A proline in a loop between two strands lay at the centre of this site on a plasmid stabilization protein from Alicyclobacillaceae. The binder was a nanobody (VHH). All structures and binding outcomes described here are computational predictions, and none came from an assay.

Target sequence: MIEQVLWSLESLRFLQSITSSHFTPDETSIYRRNLMNEIEQKIIVLGTSMPSKEEQYLGTYRVVVDRHKVYYSLDPLGTVAYIESIKHMRMQ

Starting nanobody: QVQLQESGGGLVQAGGSLRLSCAASGSIRSANAIGWYRQAPGKQRELVAAISSDGSTKYANSVKGRFTISRDNAANTVYLQMNSLKPEDTAVYYCNVFKISGGYTKLEYWGQGTQVTVSS

Predicted complex (target, then binder):
Amino acid sequence: MIEQVLWSLESLRFLQSITSSHFTPDETSIYRRNLMNEIEQKIIVLGTSMPSKEEQYLGTYRVVVDRHKVYYSLDPLGTVAYIESIKHMRMQ
Amino acid sequence: QVQLQESGGGLVQAGGSLRLSCAASGSIRSANAIGWYRQAPGKQRELVAAISSDGSTKYANSVKGRFTISRDNAANTVYLQMNSLKPEDTAVYYCNVFKISGGYTKLEYWGQGTQVTVSS
């Protein structure tokens, strides 16, 4: 069971890059915090149930939260999830 | 930077035993987890056994009761005792060290692997 979620520097930089022409900096900060919480909760709930099938992400697991694909790996005991990368889903 | 060297593989008859060793070139005391993985031809690499810094262990269901992982921090060595070996245990066995440095950086080290072949 996953007991801890850790964030790579790349994934944290992605979160800090989130902007919107419609939100204030404060609203954007709240959105980022809520997104992080939702990502962590979904990872804890899903665990290993959704293995990544994309070639460049083999060996990881994937969850989707609010149009973000989140790729993570586990430590050998399966108690620590490490978020490798986050990508926004393209909506075109 | 840690280098890992596996040893103890070989050919053994079904029902036999082998003990694998993984010698590290540096301290393994700070590793978050150390594991043994195996990969048979045409299959994905799978976890066999893992041991955490606090001594907690995990085993694949297929090896529970037959395999035992242990570590000797002073010798910088991790062991896998394999008893009651079966032909389906035939694989290359890899040692892995998993560490999170500074809270943000995953460091993962792998050995070169050692072949275990179990004849029927």

Numbering runs sequentially along each chain and follows no antibody scheme. The nanobody's Ala33, Leu47, Ala50 and Phe98 surrounded that proline, Pro76, while its Ala50, Ser52 and Lys58 met the target's Leu77. From CDR3, Ile100, Tyr104 and Lys106 reached the target's strands and helix. Each design was built from the best one so far, called the reference, and compared with it.

## Design 1: A33S+F98V

With A33S+F98V, predicted affinity fell sharply. Ala33 in CDR1 had rested against the target's Pro76, and Phe98 in CDR3 against Asp75 and Pro76. The variant had no reliable binding pose, and the pair alone could not show which substitution was responsible.

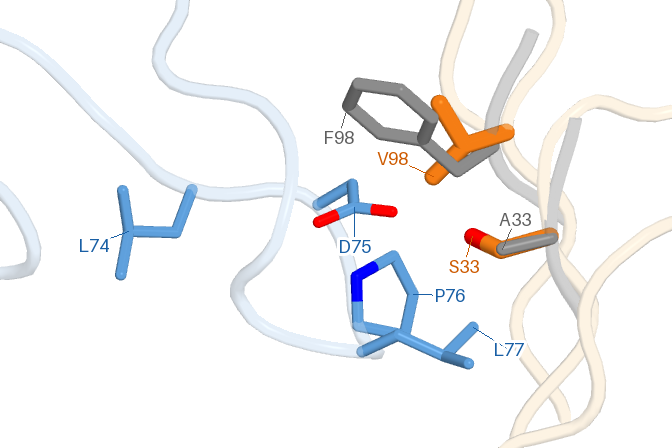
A33S+F98V laid onto the earlier pose near target Leu74 to Leu77, with old side chains gray, new ones orange and target residues blue. The close-ups each come from a single predicted structure, whose polar contacts are dashed; a bond that most other predictions lack is treated as absent in the text.

## Design 2: F98V

F98V alone had a strongly negative predicted effect. The complex could not be modelled with confidence, so this substitution sufficed for a loss like the previous one. Valine was probably too short to replace the ring against the target's Asp75 and Pro76.

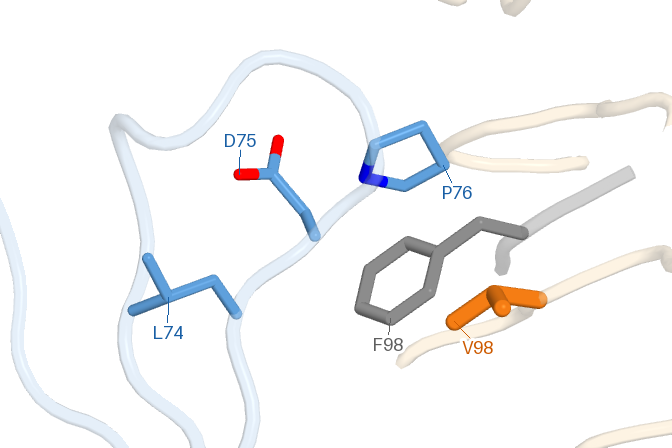
F98V beside target Leu74, Asp75 and Pro76.

## Design 3: I100G

I100G lowered predicted affinity steeply. In CDR3, Ile100 had lain against the target's strand residues Leu6 and Tyr82. Glycine offered no side chain to cover that hydrophobic patch, which may explain why no dependable pose emerged.

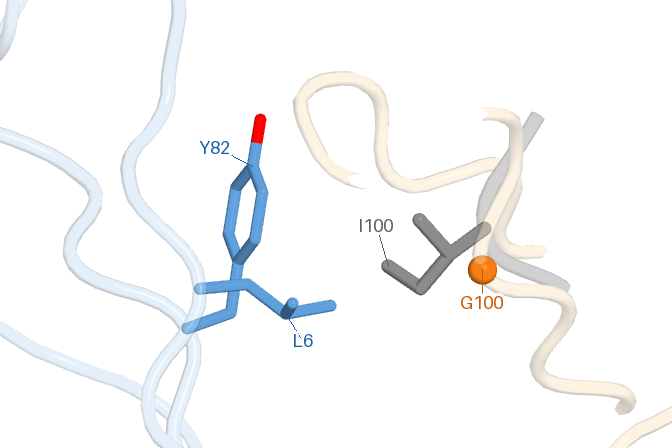
I100G beside target Leu6 and Tyr82.

## Design 4: I100E+T105V

For I100E+T105V, the predicted effect was strongly negative, and the binding mode became uncertain. A charged glutamate plausibly suited the target's Leu6 and Tyr82 poorly. The nanobody's Thr105 had only grazed Tyr82, but its replacement could also have contributed.

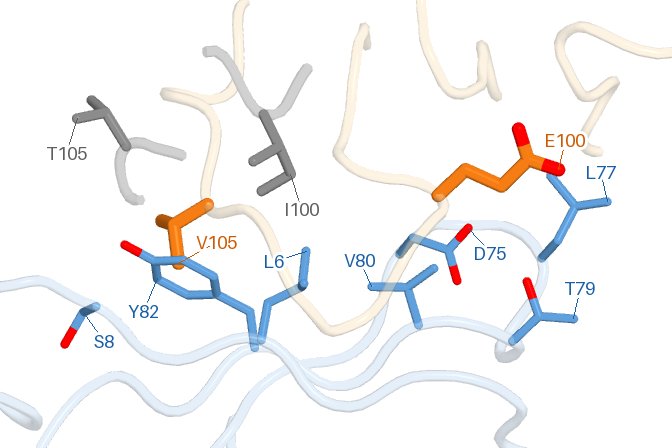
I100E+T105V laid onto the earlier pose, with target residues including Leu6, Val80 and Tyr82.

## Design 5: I51L+S52P

I51L+S52P brought a large fall in predicted affinity. In CDR2, Ser52 had sat against the target's Leu77, which Ile51 scarcely reached. Proline restricts the backbone and may have distorted CDR2, but the variant gave no trustworthy pose and neither substitution was tried alone.

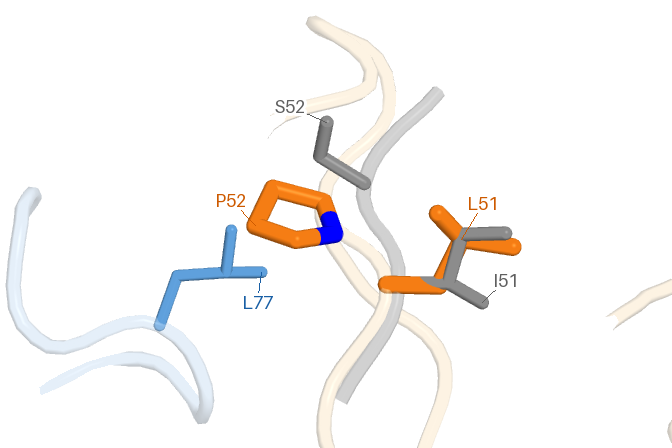
I51L+S52P laid onto the earlier pose beside target Leu77.

## Design 6: F98I

Predicted affinity fell with F98I, though less drastically than with valine. No convincing pose replaced the ring's contacts with the target's Asp75 and Pro76. Isoleucine is hydrophobic too, so the loop seemed to need size or a flat face as well.

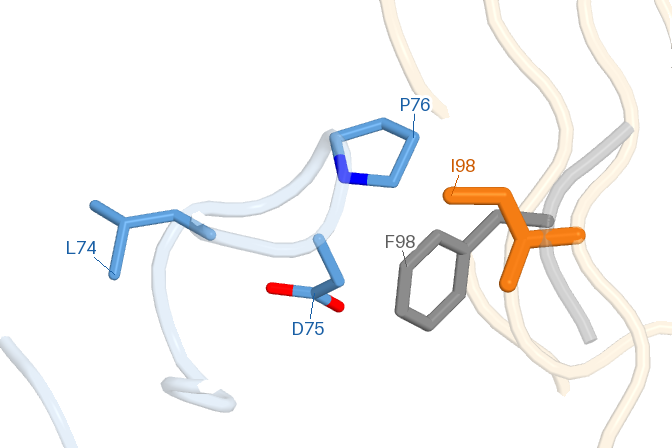
F98I laid onto the earlier pose beside target Leu74, Asp75 and Pro76.

## Design 7: S56R+I100V

With S56R+I100V, predicted affinity rose, and this design replaced the starting nanobody as the reference. Ser56 in CDR2 had only brushed the target's Leu77, whereas the longer, positively charged arginine lay against it and formed a salt bridge with Glu3. The nanobody's Val100 kept the contacts with target Leu6 and Tyr82. The salt bridge was a plausible source of the gain, although the substitutions were not separated.

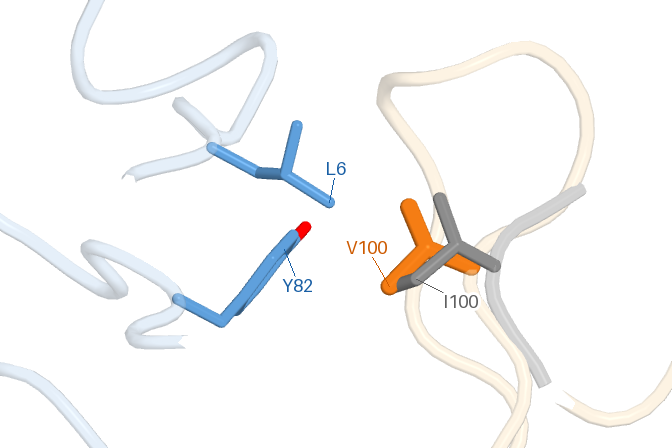
I100V beside target Leu6 and Tyr82.

## Design 8: G103A+T105N

The predicted effect of G103A+T105N was negative. Both CDR3 positions made only marginal contacts before and after, 103 near the target's Trp7 and 105 near Tyr82. However, the nanobody's Val100 lost its packing against Tyr82, suggesting that peripheral changes had shifted CDR3.

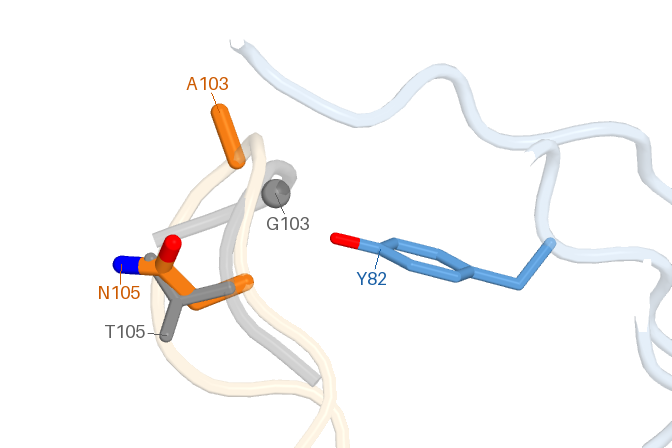
G103A+T105N with target Tyr82.

## Design 9: F98W

F98W raised predicted affinity and was carried into the reference. Tryptophan kept the contacts with the target's Asp75 and Pro76 and extended to Leu74, Val80 and Tyr82, so its larger ring system probably filled the space between loop and strands better. Elsewhere, the nanobody's Lys106 gained a backbone hydrogen bond with target Tyr82, while its Arg56 lost contact with target Leu77.

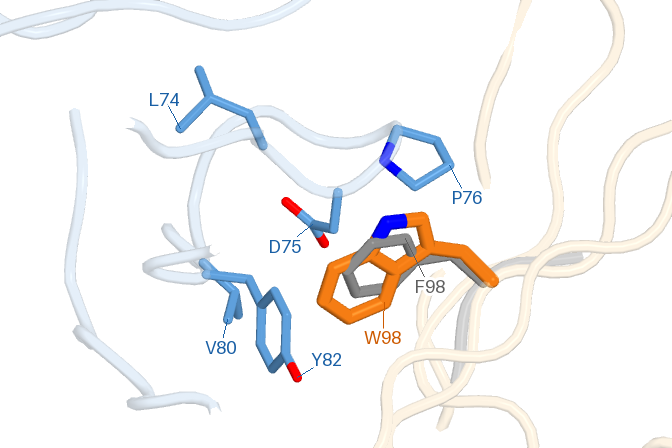
F98W among target Leu74, Asp75, Pro76, Val80 and Tyr82.

## Design 10: A33S+G35K

A33S+G35K sent predicted affinity far down and left no credible pose. In CDR1, Ala33 had touched the target's Pro76, while Gly35 had made no consistent contact. A long, charged lysine may have crowded its neighbours, but a cost from the serine could not be excluded.

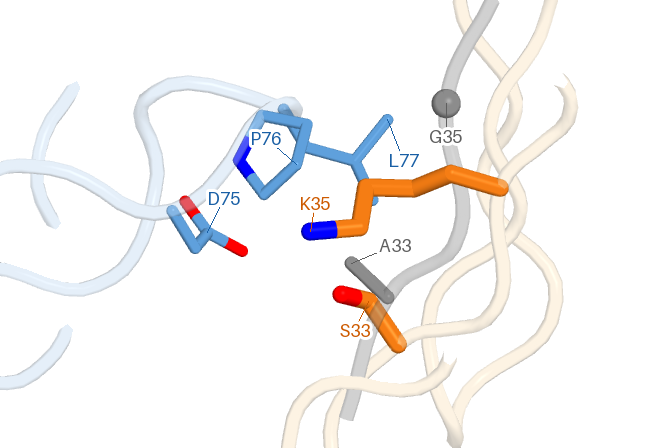
A33S+G35K near target Asp75, Pro76 and Leu77.

## Design 11: A33T

A33T left predicted affinity about level and was not kept. Threonine retained alanine's contact with the target's Pro76, added packing against Asp75 and Leu77, and hydrogen-bonded to Asp75. Meanwhile, the nanobody's Ser52 lost its contact with Leu77, perhaps offsetting those additions.

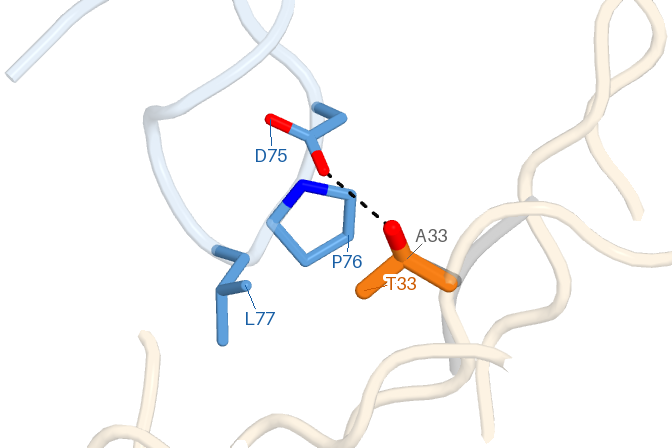
A33T beside target Asp75, Pro76 and Leu77.

## Design 12: W98F+K99L

W98F+K99L had a negative predicted effect. The restored phenylalanine met the target's Asp75 and Pro76 but did not reach Leu74, Val80 or Tyr82. This fitted the earlier gain from tryptophan, although the nanobody's position 99, without a stable target contact in either form, could have acted indirectly.

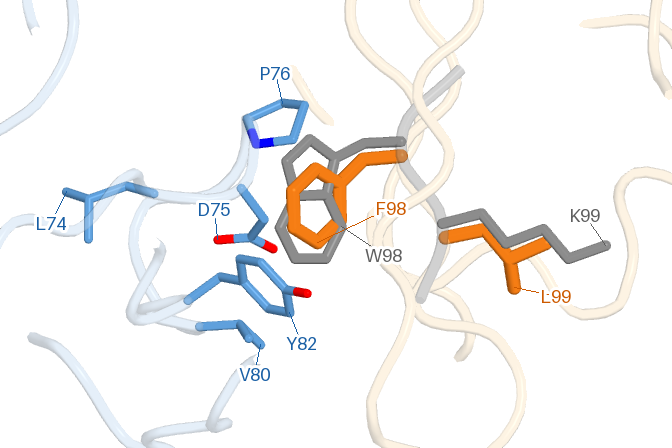
W98F+K99L near target Leu74, Asp75, Pro76, Val80 and Tyr82.

## Design 13: K58Q

With K58Q, predicted affinity was essentially unchanged, and the reference stood. Glutamine leaned on the target's Leu77 as lysine had, suggesting that this CDR2 contact did not require a charge. The nanobody's Trp98 lost contact with target Leu74 and Tyr82 at no evident cost.

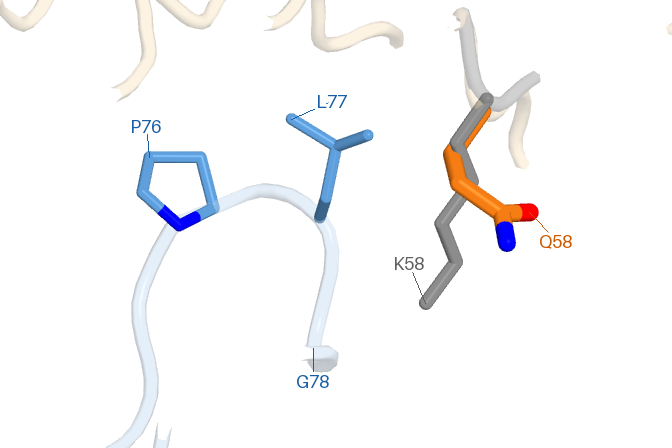
K58Q beside target Pro76, Leu77 and Gly78.

## Design 14: W98P

Predicted affinity dropped steeply with W98P, and the nanobody could not be placed reliably. Proline removed the aromatic surface that had covered the target's Pro76 and its neighbours, and it may also have strained the CDR3 backbone.

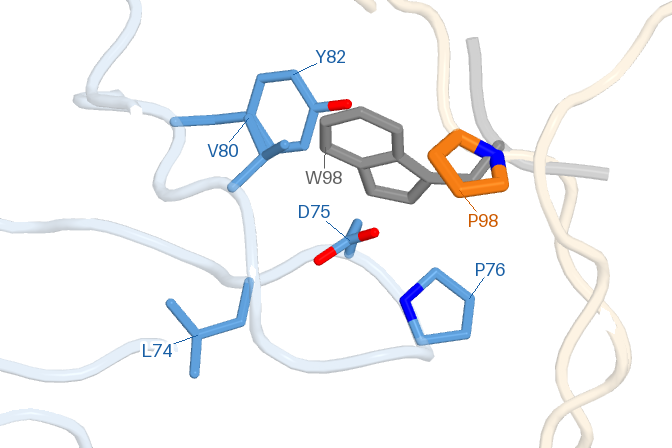
W98P near target Leu74, Asp75, Pro76, Val80 and Tyr82.

## Design 15: N32D+V100I

The predicted effect of N32D+V100I was positive, making this design the reference. In CDR1, neither Asn32 nor Asp32 held a steady target contact, and the restored Ile100 met target Leu6 and Tyr82 just as valine had. The nanobody's Trp98 even lost its contacts with target Leu74 and Tyr82. The contacts therefore did not explain the gain, and neither substitution could be credited alone.

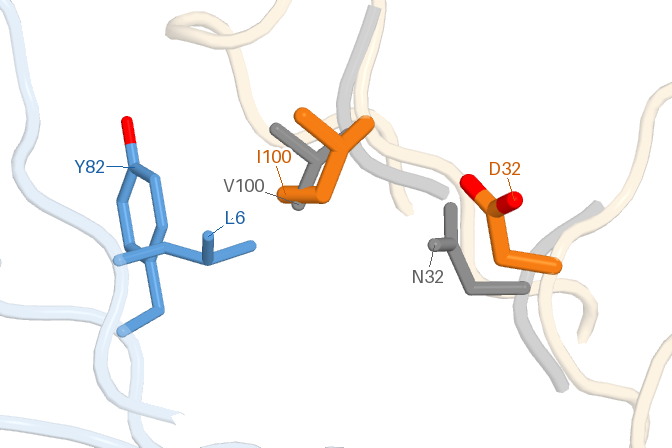
N32D+V100I with target Leu6 and Tyr82.

## Design 16: A50Y+T105N

A50Y+T105N caused a large fall in predicted affinity. Ala50 in CDR2 had fitted against the target's Pro76 and Leu77, but tyrosine met only Pro76, and the nanobody's Lys58 lost a hydrogen bond to the Leu77 backbone. The bulky ring may have pushed the loop away. Asn105, like threonine, hardly touched target Tyr82, yet it had also appeared in design 8 and could have shared the blame.

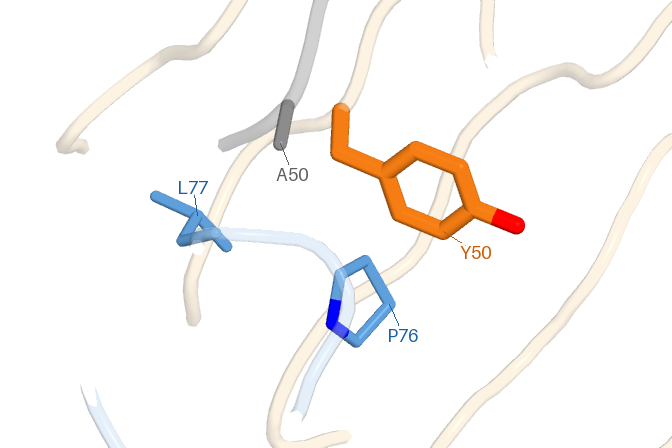
A50Y beside target Pro76 and Leu77.

## What the predictions favored

Design 15 was the best overall, with predicted affinity far above that of the starting nanobody. It carried N32D+S56R+F98W, position 100 having returned to isoleucine, and its interface was modelled with confidence.

Final nanobody: QVQLQESGGGLVQAGGSLRLSCAASGSIRSADAIGWYRQAPGKQRELVAAISSDGRTKYANSVKGRFTISRDNAANTVYLQMNSLKPEDTAVYYCNVWKISGGYTKLEYWGQGTQVTVSS

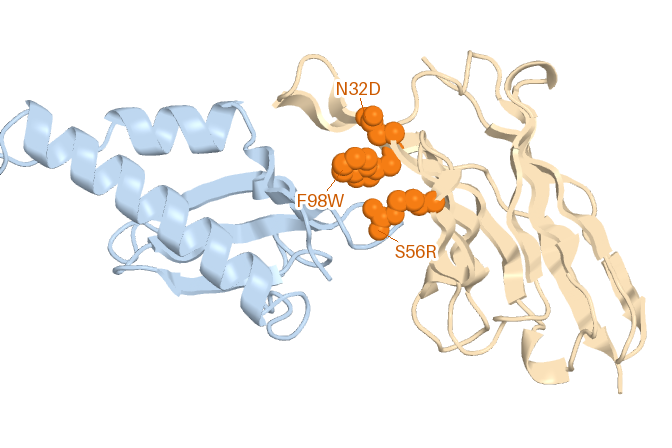
The whole final complex, with the target pale blue, the nanobody pale orange and side chains that differ from the start as orange spheres.

The predictions favored a large aromatic side chain at nanobody position 98, tryptophan above phenylalanine, against the target's Asp75 and Pro76. At position 100 they favored a branched hydrophobic residue, isoleucine or valine, over target Leu6 and Tyr82. The best design also had Arg56 paired with target Glu3, and small residues at 33, 50 and 52 around the target loop. Threonine at 33 and glutamine at 58 were tolerated.

Other contacts persisted without being tested: nanobody Leu47 with target Pro76, Tyr104 with target Leu9, Leu12 and Tyr82, and Lys106 with target Ser73, Tyr82 and Glu84.

The clearest choices to avoid in the nanobody were valine, isoleucine or proline at 98 and glycine at 100. On the weaker evidence of paired substitutions, the predictions also disfavored glutamate at 100, lysine at 35, tyrosine at 50, proline at 52 and asparagine at 105.